# An antibody Fv against a Rhodobacterales DUF1127 domain-containing protein

Target sequence: MAQVINFPSATTTSGFGHGLFSAIARAVADYRLFLRTLTELRALNDRELRDLGISRYSIREIAYDSVYGR

Starting Fv, numbered sequentially along each chain: VH: QVQLKQSGPGLVQPGGSLSITCTVSGFPLTGYNVHWVRQSPGKGLEWLGVIWSDDDTRYNTPFTSRLSINKDNSKSQVFFKMNSLQSNDTAIYYCARVNRHGYVNLVYWGQGTLVTVSA VL: DIQMTQSPVILSVSPGERVSFSCRASQSLIFFQHWYQQRTNGSPRLLIKYLRSLESGIPSRFSGSGSGTDFTLSINSVESEDIADYYCQQVGPGSYTFGAGTKLELK

A model of the two together, with the target as the first chain:
Amino acid sequence: MAQVINFPSATTTSGFGHGLFSAIARAVADYRLFLRTLTELRALNDRELRDLGISRYSIREIAYDSVYGR
Amino acid sequence: QVQLKQSGPGLVQPGGSLSITCTVSGFPLTGYNVHWVRQSPGKGLEWLGVIWSDDDTRYNTPFTSRLSINKDNSKSQVFFKMNSLQSNDTAIYYCARVNRHGYVNLVYWGQGTLVTVSA
Amino acid sequence: DIQMTQSPVILSVSPGERVSFSCRASQSLIFFQHWYQQRTNGSPRLLIKYLRSLESGIPSRFSGSGSGTDFTLSINSVESEDIADYYCQQVGPGSYTFGAGTKLELK
């Protein structure tokens, strides 16, 4: 059985502005995920970064790419 | 063109040792990390360890006592050695490389080496 | 260590159908989640990196989503070349774990 999985929407009703609220909610969620990932990677010590194969100088790029693609 | 070529299949008796050579081309071992992953009927895909560009290594906890990864940068070869094999170590063993610096997504894979541990 | 549980074990679909693969982590993932495809007698092939980013050369019919403990790979219109096994992976410091896989087959 194939299934489409959707993230919860913050919408309370259908109507004017529904698609706009969903787009804003998604953008906010993406930015929060970027900030959380950035914070978590920056909290790692040198050994932990090495386990991931990540340079401390690349943390921002990696956090950005992991959320926004590429 | 990036390629990873592995030495051929092995038959190992219980308690024996396994050696696999991964010969790489299209990139220098001094600039990239090489990972090892195995695939078995019982556990599926299982990460085993990594050798970093500077020769440092990290092994998955269950394997730390019996796994050794080394390399020869000038020959573009990575050497995988594991001791004390048992029947549940029967698997296809892969060497693999990340796409680029700072990423842990395995894009380039060797063809795999089937290792059979006879009961 | 973090366990990744994939379900179902087998998906049977007709060409052109939409299909979704489920992967659940034993605890909330902080860092990274990837998806791999493996055709019969082939090596694993990276499909989706970082939860939802397509690897170069992967068709746009593939997509990834999820958060926390629940992750999904979707194919919006299955083609015959998509017949393969699919594996989820999580990556964190000292922690690299794959799911047991889901087999995709055509009816």
């Amino acid at each position: 059985m194939a299934q489409v999985i959707n993230f919860p929407s913050a919408t309370t009703t259908s109507g004017f502005g529904h698609g706009l609220f969903s787009a804003i909610a998604r953008a906010v969620a993406d930015y929060r995920l970027f900030l959380r990932t950035l914070t978590e990677l920056r909290a790692l010590n040198d050994r932990e970064l090495r386990d991931l194969g990540i340079s401390r100088y690349s943390i921002r790029e990696i956090a950005y790419d992991s959320v926004y693609g590429r | 063109q990036v390629q990873l070529k592995q030495s051929g299949p092995g038959l190992v008796q219980p308690g024996g040792s396994l050696s696999i050579t991964c010969t790489v081309s299209g990139f220098p071992l001094t600039g990239y990390n090489v990972h090892w992953v195995r695939q078995s009927p019982g556990k599926g895909l299982e990460w085993l360890g990594v050798i970093w560009s500077d020769d440092d290594t990290r092994y998955n906890t269950p394997f730390t006592s019996r796994l050794s990864i080394n390399k020869d940068n000038s020959k573009s070869q990575v050497f995988f050695k594991m001791n004390s094999l048992q029947s549940n170590d029967t698997a296809i063993y892969y060497c693999a490389r990340v796409n680029r610096h700072g990423y842990v997504n395995l894009v380039y894979w060797g063809q795999g080496t089937l290792v059979t541990v006879s009961a | 260590d973090i366990q990744m549980t994939q379900s179902p074990v087998i998906l049977s679909v007709s060409p052109g159908e939409r299909v979704s693969f489920s992967c659940r982590a034993s605890q909330s993932l902080i860092f990274f989640q990837h998806w791999y495809q493996q055709r019969t007698n082939g090596s694993p092939r990276l499909l989706i990196k970082y939860l939802r980013s397509l690897e170069s050369g992967i068709p746009s019919r593939f997509s990834g989503s999820g958060s926390g403990t629940d992750f999904t790979l979707s194919i919006n219109s299955v083609e015959s070349e998509d017949i393969a096994d699919y594996y989820c992976q999580q990556v964190g410091p000292g922690s690299y774990t794959f799911g047991a896989g889901t087999k995709l087959e055509l009816k």

All structures and outcomes here come from a prediction model rather than measurement, and real binding may differ.

## The light-chain face

VL Arg52Asn + VL Gly92Thr underperforms the starting design in silico, so the start remains the baseline, the best design so far. In CDR-L2, VL Arg52 forms a salt bridge with target Asp30, whereas the shorter, neutral Asn only grazes target Ser66. VL position 92 brushes target Leu52 either way, making the lost charge pair the likelier cause.

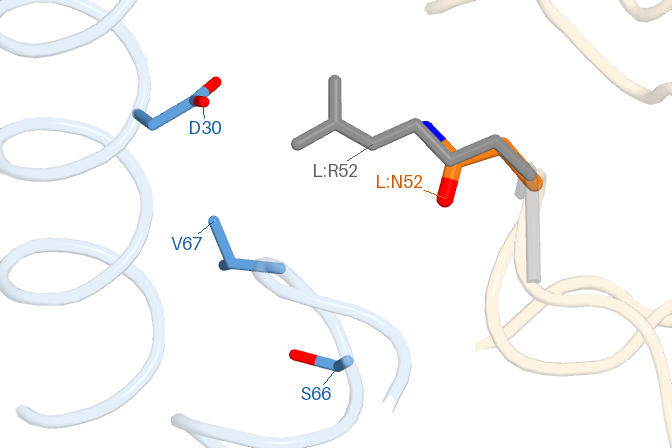
VL Arg52Asn near target Asp30, Ser66 and Val67, with the old side chain gray, the new one orange and target residues blue. In every panel, a dashed line is a polar contact in that particular model; some don't hold up in repeat predictions, and the text doesn't count them.

VL Phe32Ile + VL Val91Phe is far less likely to bind, by the model, and is dropped. In CDR-L1, VL Phe32 lies against target Leu41, Ile54, Ile62 and Ser66, a mostly hydrophobic patch suited to a broad ring. VL Val91 only skims target Leu52. The mutant cannot be placed reliably, so the lost ring and the added bulk are both suspects.

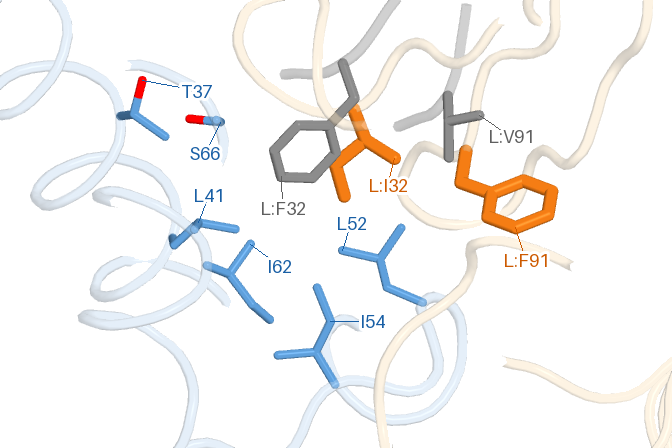
VL Phe32Ile + VL Val91Phe with target Leu41, Leu52, Ile54 and Ile62.

VL Phe31Pro is computed to be favorable and becomes the baseline. The CDR-L1 Phe contacts target Glu40, Leu41 and Leu44, while Pro sits further back along that helix, on Leu33, Arg36 and Thr37. VL Ile30 picks up target Leu41, and the VL Leu29 backbone gains a hydrogen bond to target Arg36. Proline's constrained backbone may help shape the loop to the helix.

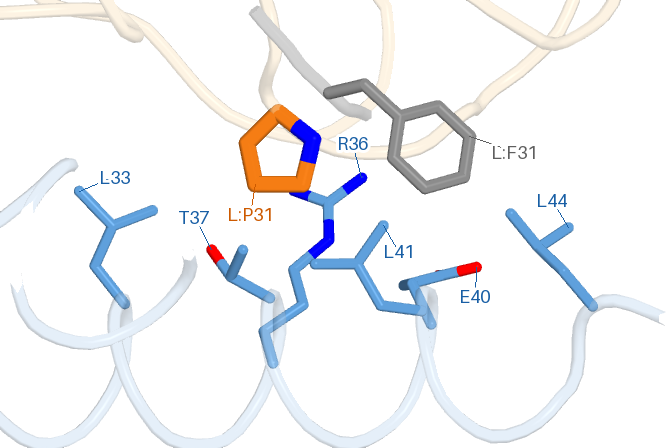
VL Phe31Pro with target Leu33, Arg36, Thr37, Glu40, Leu41 and Leu44.

VL Lys49Asp is inferior by the score and is not kept. This framework Lys lightly touches target Arg70, and Asp makes no lasting contact. VL Tyr50 gains target Thr37 and Val67, but VL Pro31 and Phe32 lose Thr37, and VH Tyr103 loses its hydrogen bond to target Asp65. The charge reversal may unsettle the neighboring loops.

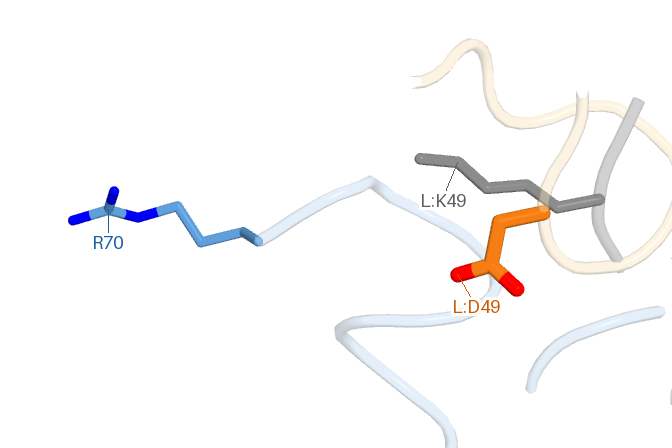
VL Lys49Asp with target Arg70.

## Around target Asp51 and Gly53

VH Arg58Gly + VL Pro93Phe is expected to be a much weaker binder and is discarded. Gly removes the CDR-H2 salt bridge to target Asp51. In CDR-L3, VL Pro93 nestles against target Leu44, Glu48 and Leu52, but the bulkier Phe retains only a slight touch on Leu52. The binding orientation shifts and CDR-L1 loses contacts, plausibly because two anchors go at once.

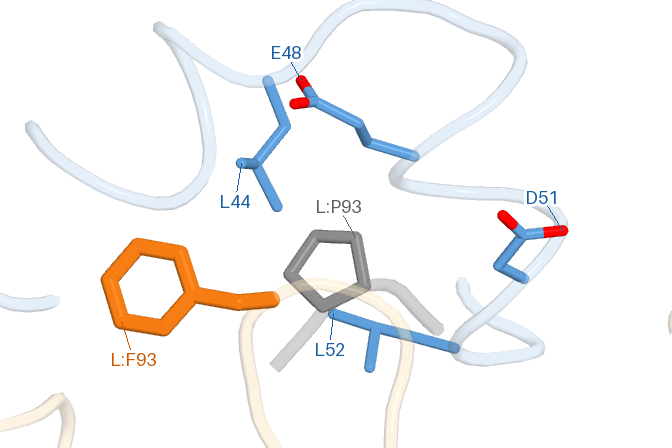
VL Pro93Phe with target Leu44, Glu48, Asp51 and Leu52.

VH Tyr103His + VL Gly92Ser is computed to be unfavorable, leaving the baseline in place. In CDR-H3, His trades the Tyr hydrogen bond to target Asp65 for contact with target Ile62 and a backbone bond to Gly53. VL position 92 stays marginal, while VH Trp52 loses target Asp51 and Gly53. With gains and losses mixed, no single cause stands out.

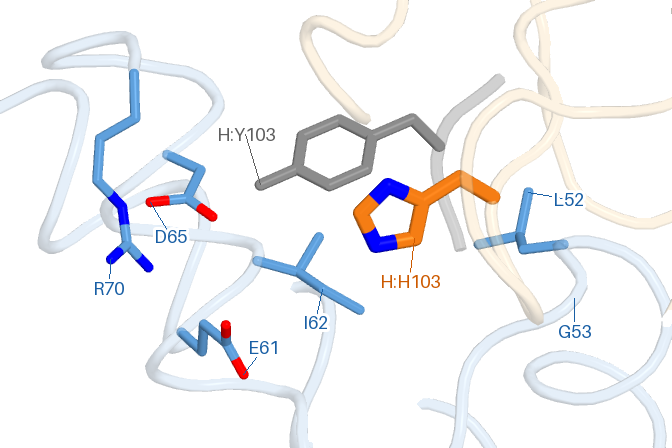
VH Tyr103His with target Gly53, Ile62 and Asp65.

VH Asn99Ile + VH Gly102Leu also underperforms in silico and is set aside. VH position 99 has no stable target contact with either residue. Leu at VH 102 adds only glancing contacts with target Ser55 and Ser58. The interface changes too little to explain the result, though CDR-H3 may lose some of the flexibility that glycine allows.

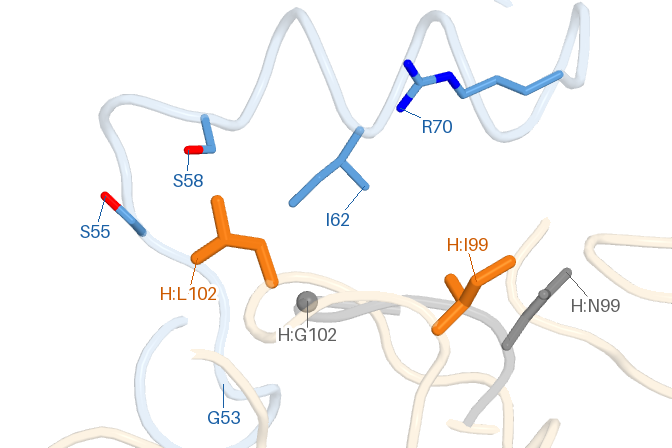
VH Asn99Ile + VH Gly102Leu with target Gly53, Ser55, Ser58 and Ile62.

By the model, VH Trp52Phe + VH Tyr103Asn is more likely to bind, and both changes enter the baseline. In CDR-H2, Trp covers target Arg50, Asp51 and Gly53, whereas the smaller Phe meets Leu52 and Gly53. Asn gives up the hydrogen bond to target Asp65, and VL Leu29 and Tyr96 each lose one too. The contacts do not readily account for the gain, and neither change can be credited alone.

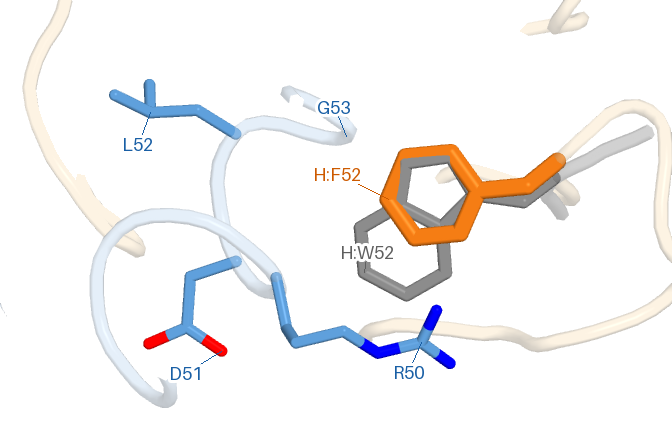
VH Trp52Phe with target Arg50, Asp51, Leu52 and Gly53.

## CDR-H3 and CDR-L1

VH His101Arg is on a par with the baseline by the score and is not adopted here. Neither residue engages the target consistently, which probably explains the tolerance. The salt bridge from VH Asp54 to target Arg50 disappears without evident cost.

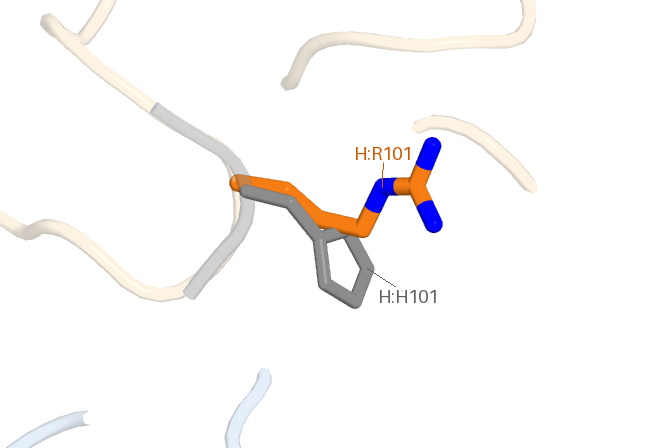
VH His101Arg, with no target residue near enough to draw.

VH Val104Ile + VL Leu29Phe is expected to be a weaker binder, so the baseline stands. The longer Ile reaches target Ile54, but Phe remains peripheral, just brushing target Glu40. VL Ile30, Pro31 and Arg52 lose target Leu44, Arg36 and Leu33, respectively. A looser fit along that helix may outweigh the new hydrophobic contacts.

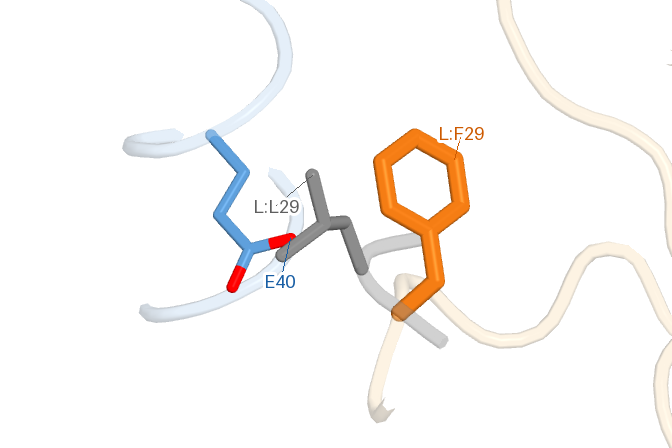
VL Leu29Phe with target Glu40, the old binder overlaid on the new pose.

VH Asp56Leu + VH Asn103Gln + VL Pro31Thr + VL Gly94Asp is computed to be strongly unfavorable and is dropped. Leu still touches target Arg50 but cannot form Asp's salt bridge. Thr abandons the proline's contacts with target Leu33, Arg36 and Thr37. The new VL Asp94 loses Gly's slight contact with target Asp51, perhaps through repulsion, while VH position 103 stays marginal. Several of these losses probably add up.

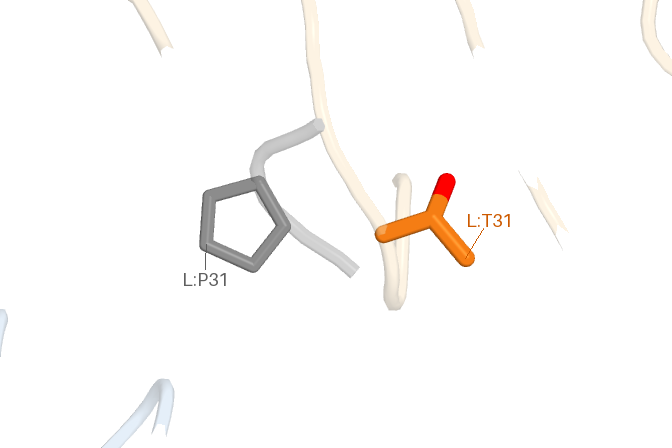
VL Pro31Thr, the old binder overlaid on the new pose, with no target residue near enough to draw.

## CDR-H2 and CDR-L2

VH Phe52Pro + VL Arg52Gln is inferior by the score and is not retained. Pro loses the ring's contacts with target Leu52 and Gly53. Gln avoids a like-charge approach to target Arg26, but exchanges the Asp30 salt bridge for a hydrogen bond and loses Leu33. Either change could be responsible.

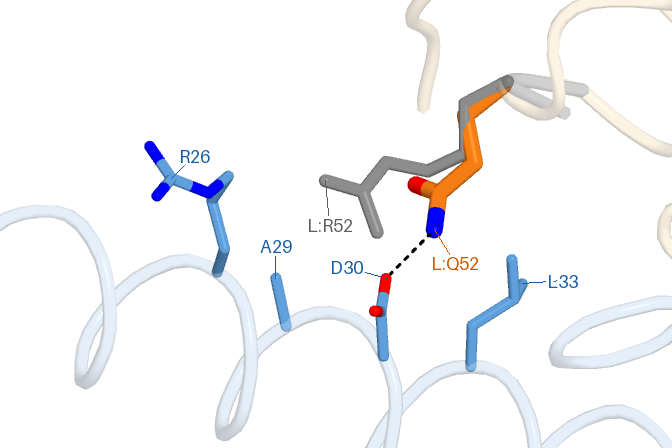
VL Arg52Gln with target Arg26, Ala29, Asp30 and Leu33.

VL Ser28Asn + VL Tyr50Arg + VL Ser53Ala + VL Tyr96Arg underperforms by a wide margin in silico and is discarded. In the baseline, VL Tyr50 rests on target Ser66 and VL Ser53 hydrogen-bonds to its backbone, which an Ala side chain cannot do. VL Ser28 lightly meets target Arg36, as VL Tyr96 does target Asp51 and Leu52. No dependable arrangement is predicted for the mutant, although replacing two rings with charges is a plausible burden.

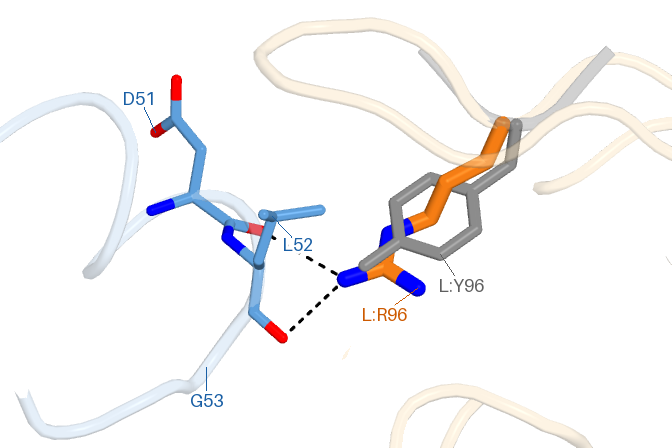
VL Tyr96Arg with target Asp51, Leu52 and Gly53.

VH Arg58Lys + VH His101Arg + VL Ser53Gln + VL Tyr96Trp outperforms the baseline in silico and replaces it. Lys keeps the salt bridge to target Asp51 without Arg's close approach to the like-charged target Arg50. The longer Gln hydrogen-bonds to the backbones of both target Asp65 and Ser66, and the larger Trp makes firm contact with target Leu52. VH Arg101 stays off the target and was neutral alone, so the gain probably lies among the other three changes.

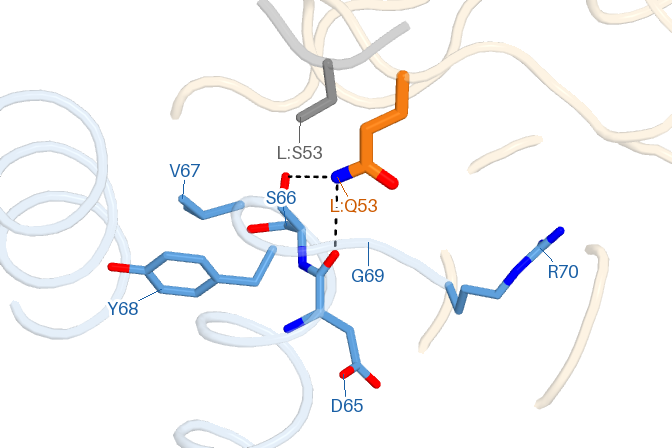
VL Ser53Gln with target Asp65, Ser66 and Val67.

VH Phe52Arg + VL Phe32Lys + VL Gln53Asn + VL Pro93Thr is expected to be a far weaker binder and is not kept. Arg pairs with target Asp51 but approaches target Arg47. Lys meets target Leu52 in place of Leu41 and Ile54, the shorter Asn loses both backbone bonds, and Thr preserves the proline's contacts. The Fv shifts, breaking the VH Asp56 and Lys58 salt bridges to target Arg50 and Asp51. Charges at the two aromatic sites may be the main problem.

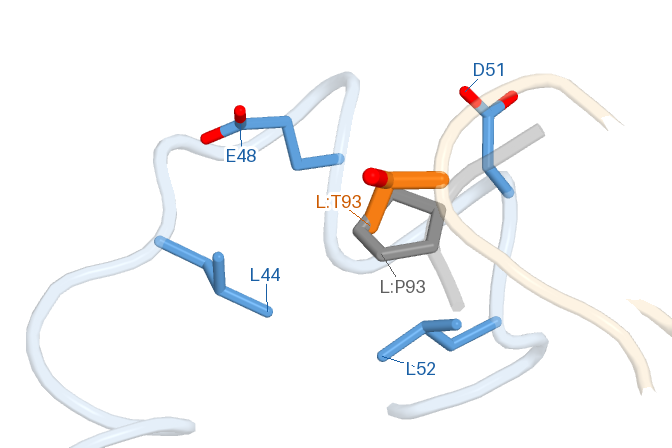
VL Pro93Thr with target Leu44, Glu48, Asp51 and Leu52.

## The central hydrophobic patch

VH Gly102Ile is less likely to bind, by the model, so Gly stays. Ile contacts target Asp65 but gives up Gly's backbone hydrogen bond to target Gly53. VH Asn103 bonds to Gly53 instead and VH Arg101 pairs with target Glu61, yet VH Val104 and VL Phe32 lose target Leu52 and Ile54. The new polar contacts apparently fail to repay the lost hydrophobic ones.

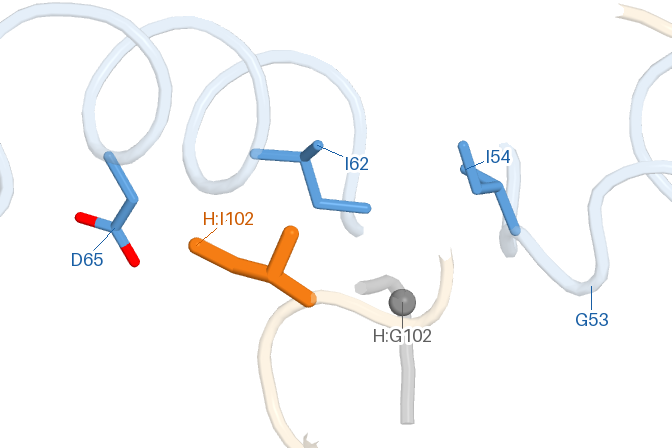
VH Gly102Ile with target Gly53, Ile54, Ile62 and Asp65.

For VH Asp54Trp + VH Gly102Thr + VH Asn103Phe + VL Tyr50Thr, the computed outcome is essentially unchanged, and the baseline holds. VH Thr102 exchanges the backbone bond to target Gly53 for contacts with Asp65 and Ser66, and VL Phe32 again loses target Ile54. This time, however, VH Phe103 covers Ile54. Trp settles on target Arg50 and Gly53, while VL Thr50 adds target Leu33 and a bond to the Ser66 backbone. Gains and losses seem to cancel.

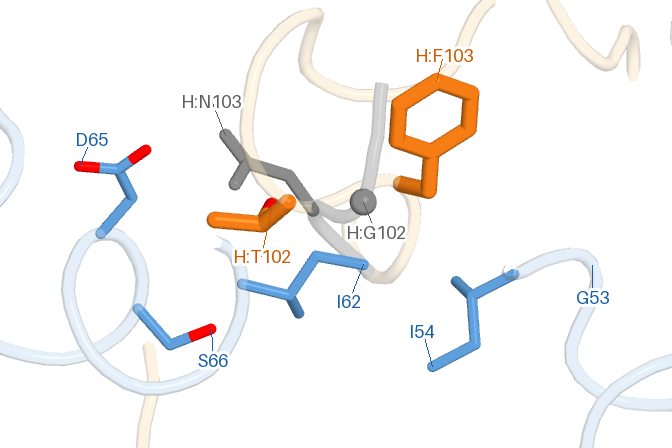
VH Gly102Thr + VH Asn103Phe with target Gly53, Ile54, Asp65 and Ser66, the old binder overlaid on the new pose.

VH Phe52Leu + VL Phe32Met is computed to be unfavorable and is set aside. Leu keeps target Arg50 but loses Asp51, and Met keeps target Leu41 but loses Ile54. The VH Lys58 salt bridge also goes. Hydrophobicity alone seems insufficient in at least one of these sites, where a flat ring spans more surface.

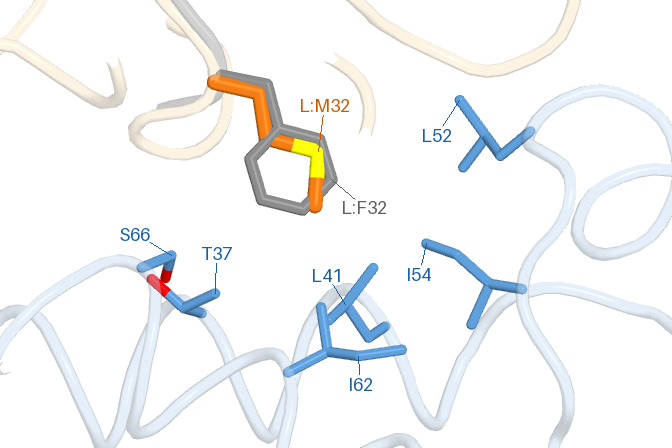
VL Phe32Met with target Leu41, Leu52, Ile54 and Ile62.

## What the target wants

The best design carries VH Trp52Phe + Arg58Lys + His101Arg + Tyr103Asn and VL Phe31Pro + Ser53Gln + Tyr96Trp. It is far superior to the start by the score, and its interface is predicted with confidence.

Final Fv: VH: QVQLKQSGPGLVQPGGSLSITCTVSGFPLTGYNVHWVRQSPGKGLEWLGVIFSDDDTKYNTPFTSRLSINKDNSKSQVFFKMNSLQSNDTAIYYCARVNRRGNVNLVYWGQGTLVTVSA VL: DIQMTQSPVILSVSPGERVSFSCRASQSLIPFQHWYQQRTNGSPRLLIKYLRQLESGIPSRFSGSGSGTDFTLSINSVESEDIADYYCQQVGPGSWTFGAGTKLELK

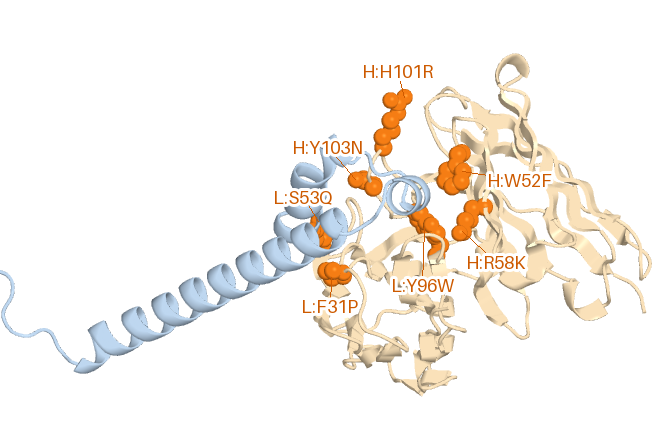
The final complex, with the target pale blue, the binder pale orange and side chains that differ from the start as orange spheres.

The predictions favor nonpolar cover for target Leu33, Leu41, Leu44, Leu52 and Ile54. Rings at VL Phe32 and Trp96, compact prolines at VL 31 and 93, and aliphatic VL Ile30 and VH Val104 supply it. Pro31 is the only gain traced to a single change.

Around this core, the model favors matched charges: VH Asp56 for target Arg50, VH Lys58 for target Asp51 and VL Arg52 for target Asp30. An aromatic at VH 52 lies against target Arg50 and Asp51. The target backbone accepts a long polar side chain, VL Gln53, at Asp65 and Ser66, and a close approach by VH Gly102 at Gly53.

The predictions argue against Asp at VL 49 and against bulk at VH 102 without compensating contacts. Removing the three salt bridges, or the rings at VH 52 and VL 32, also appears costly, though that evidence comes only from combined changes.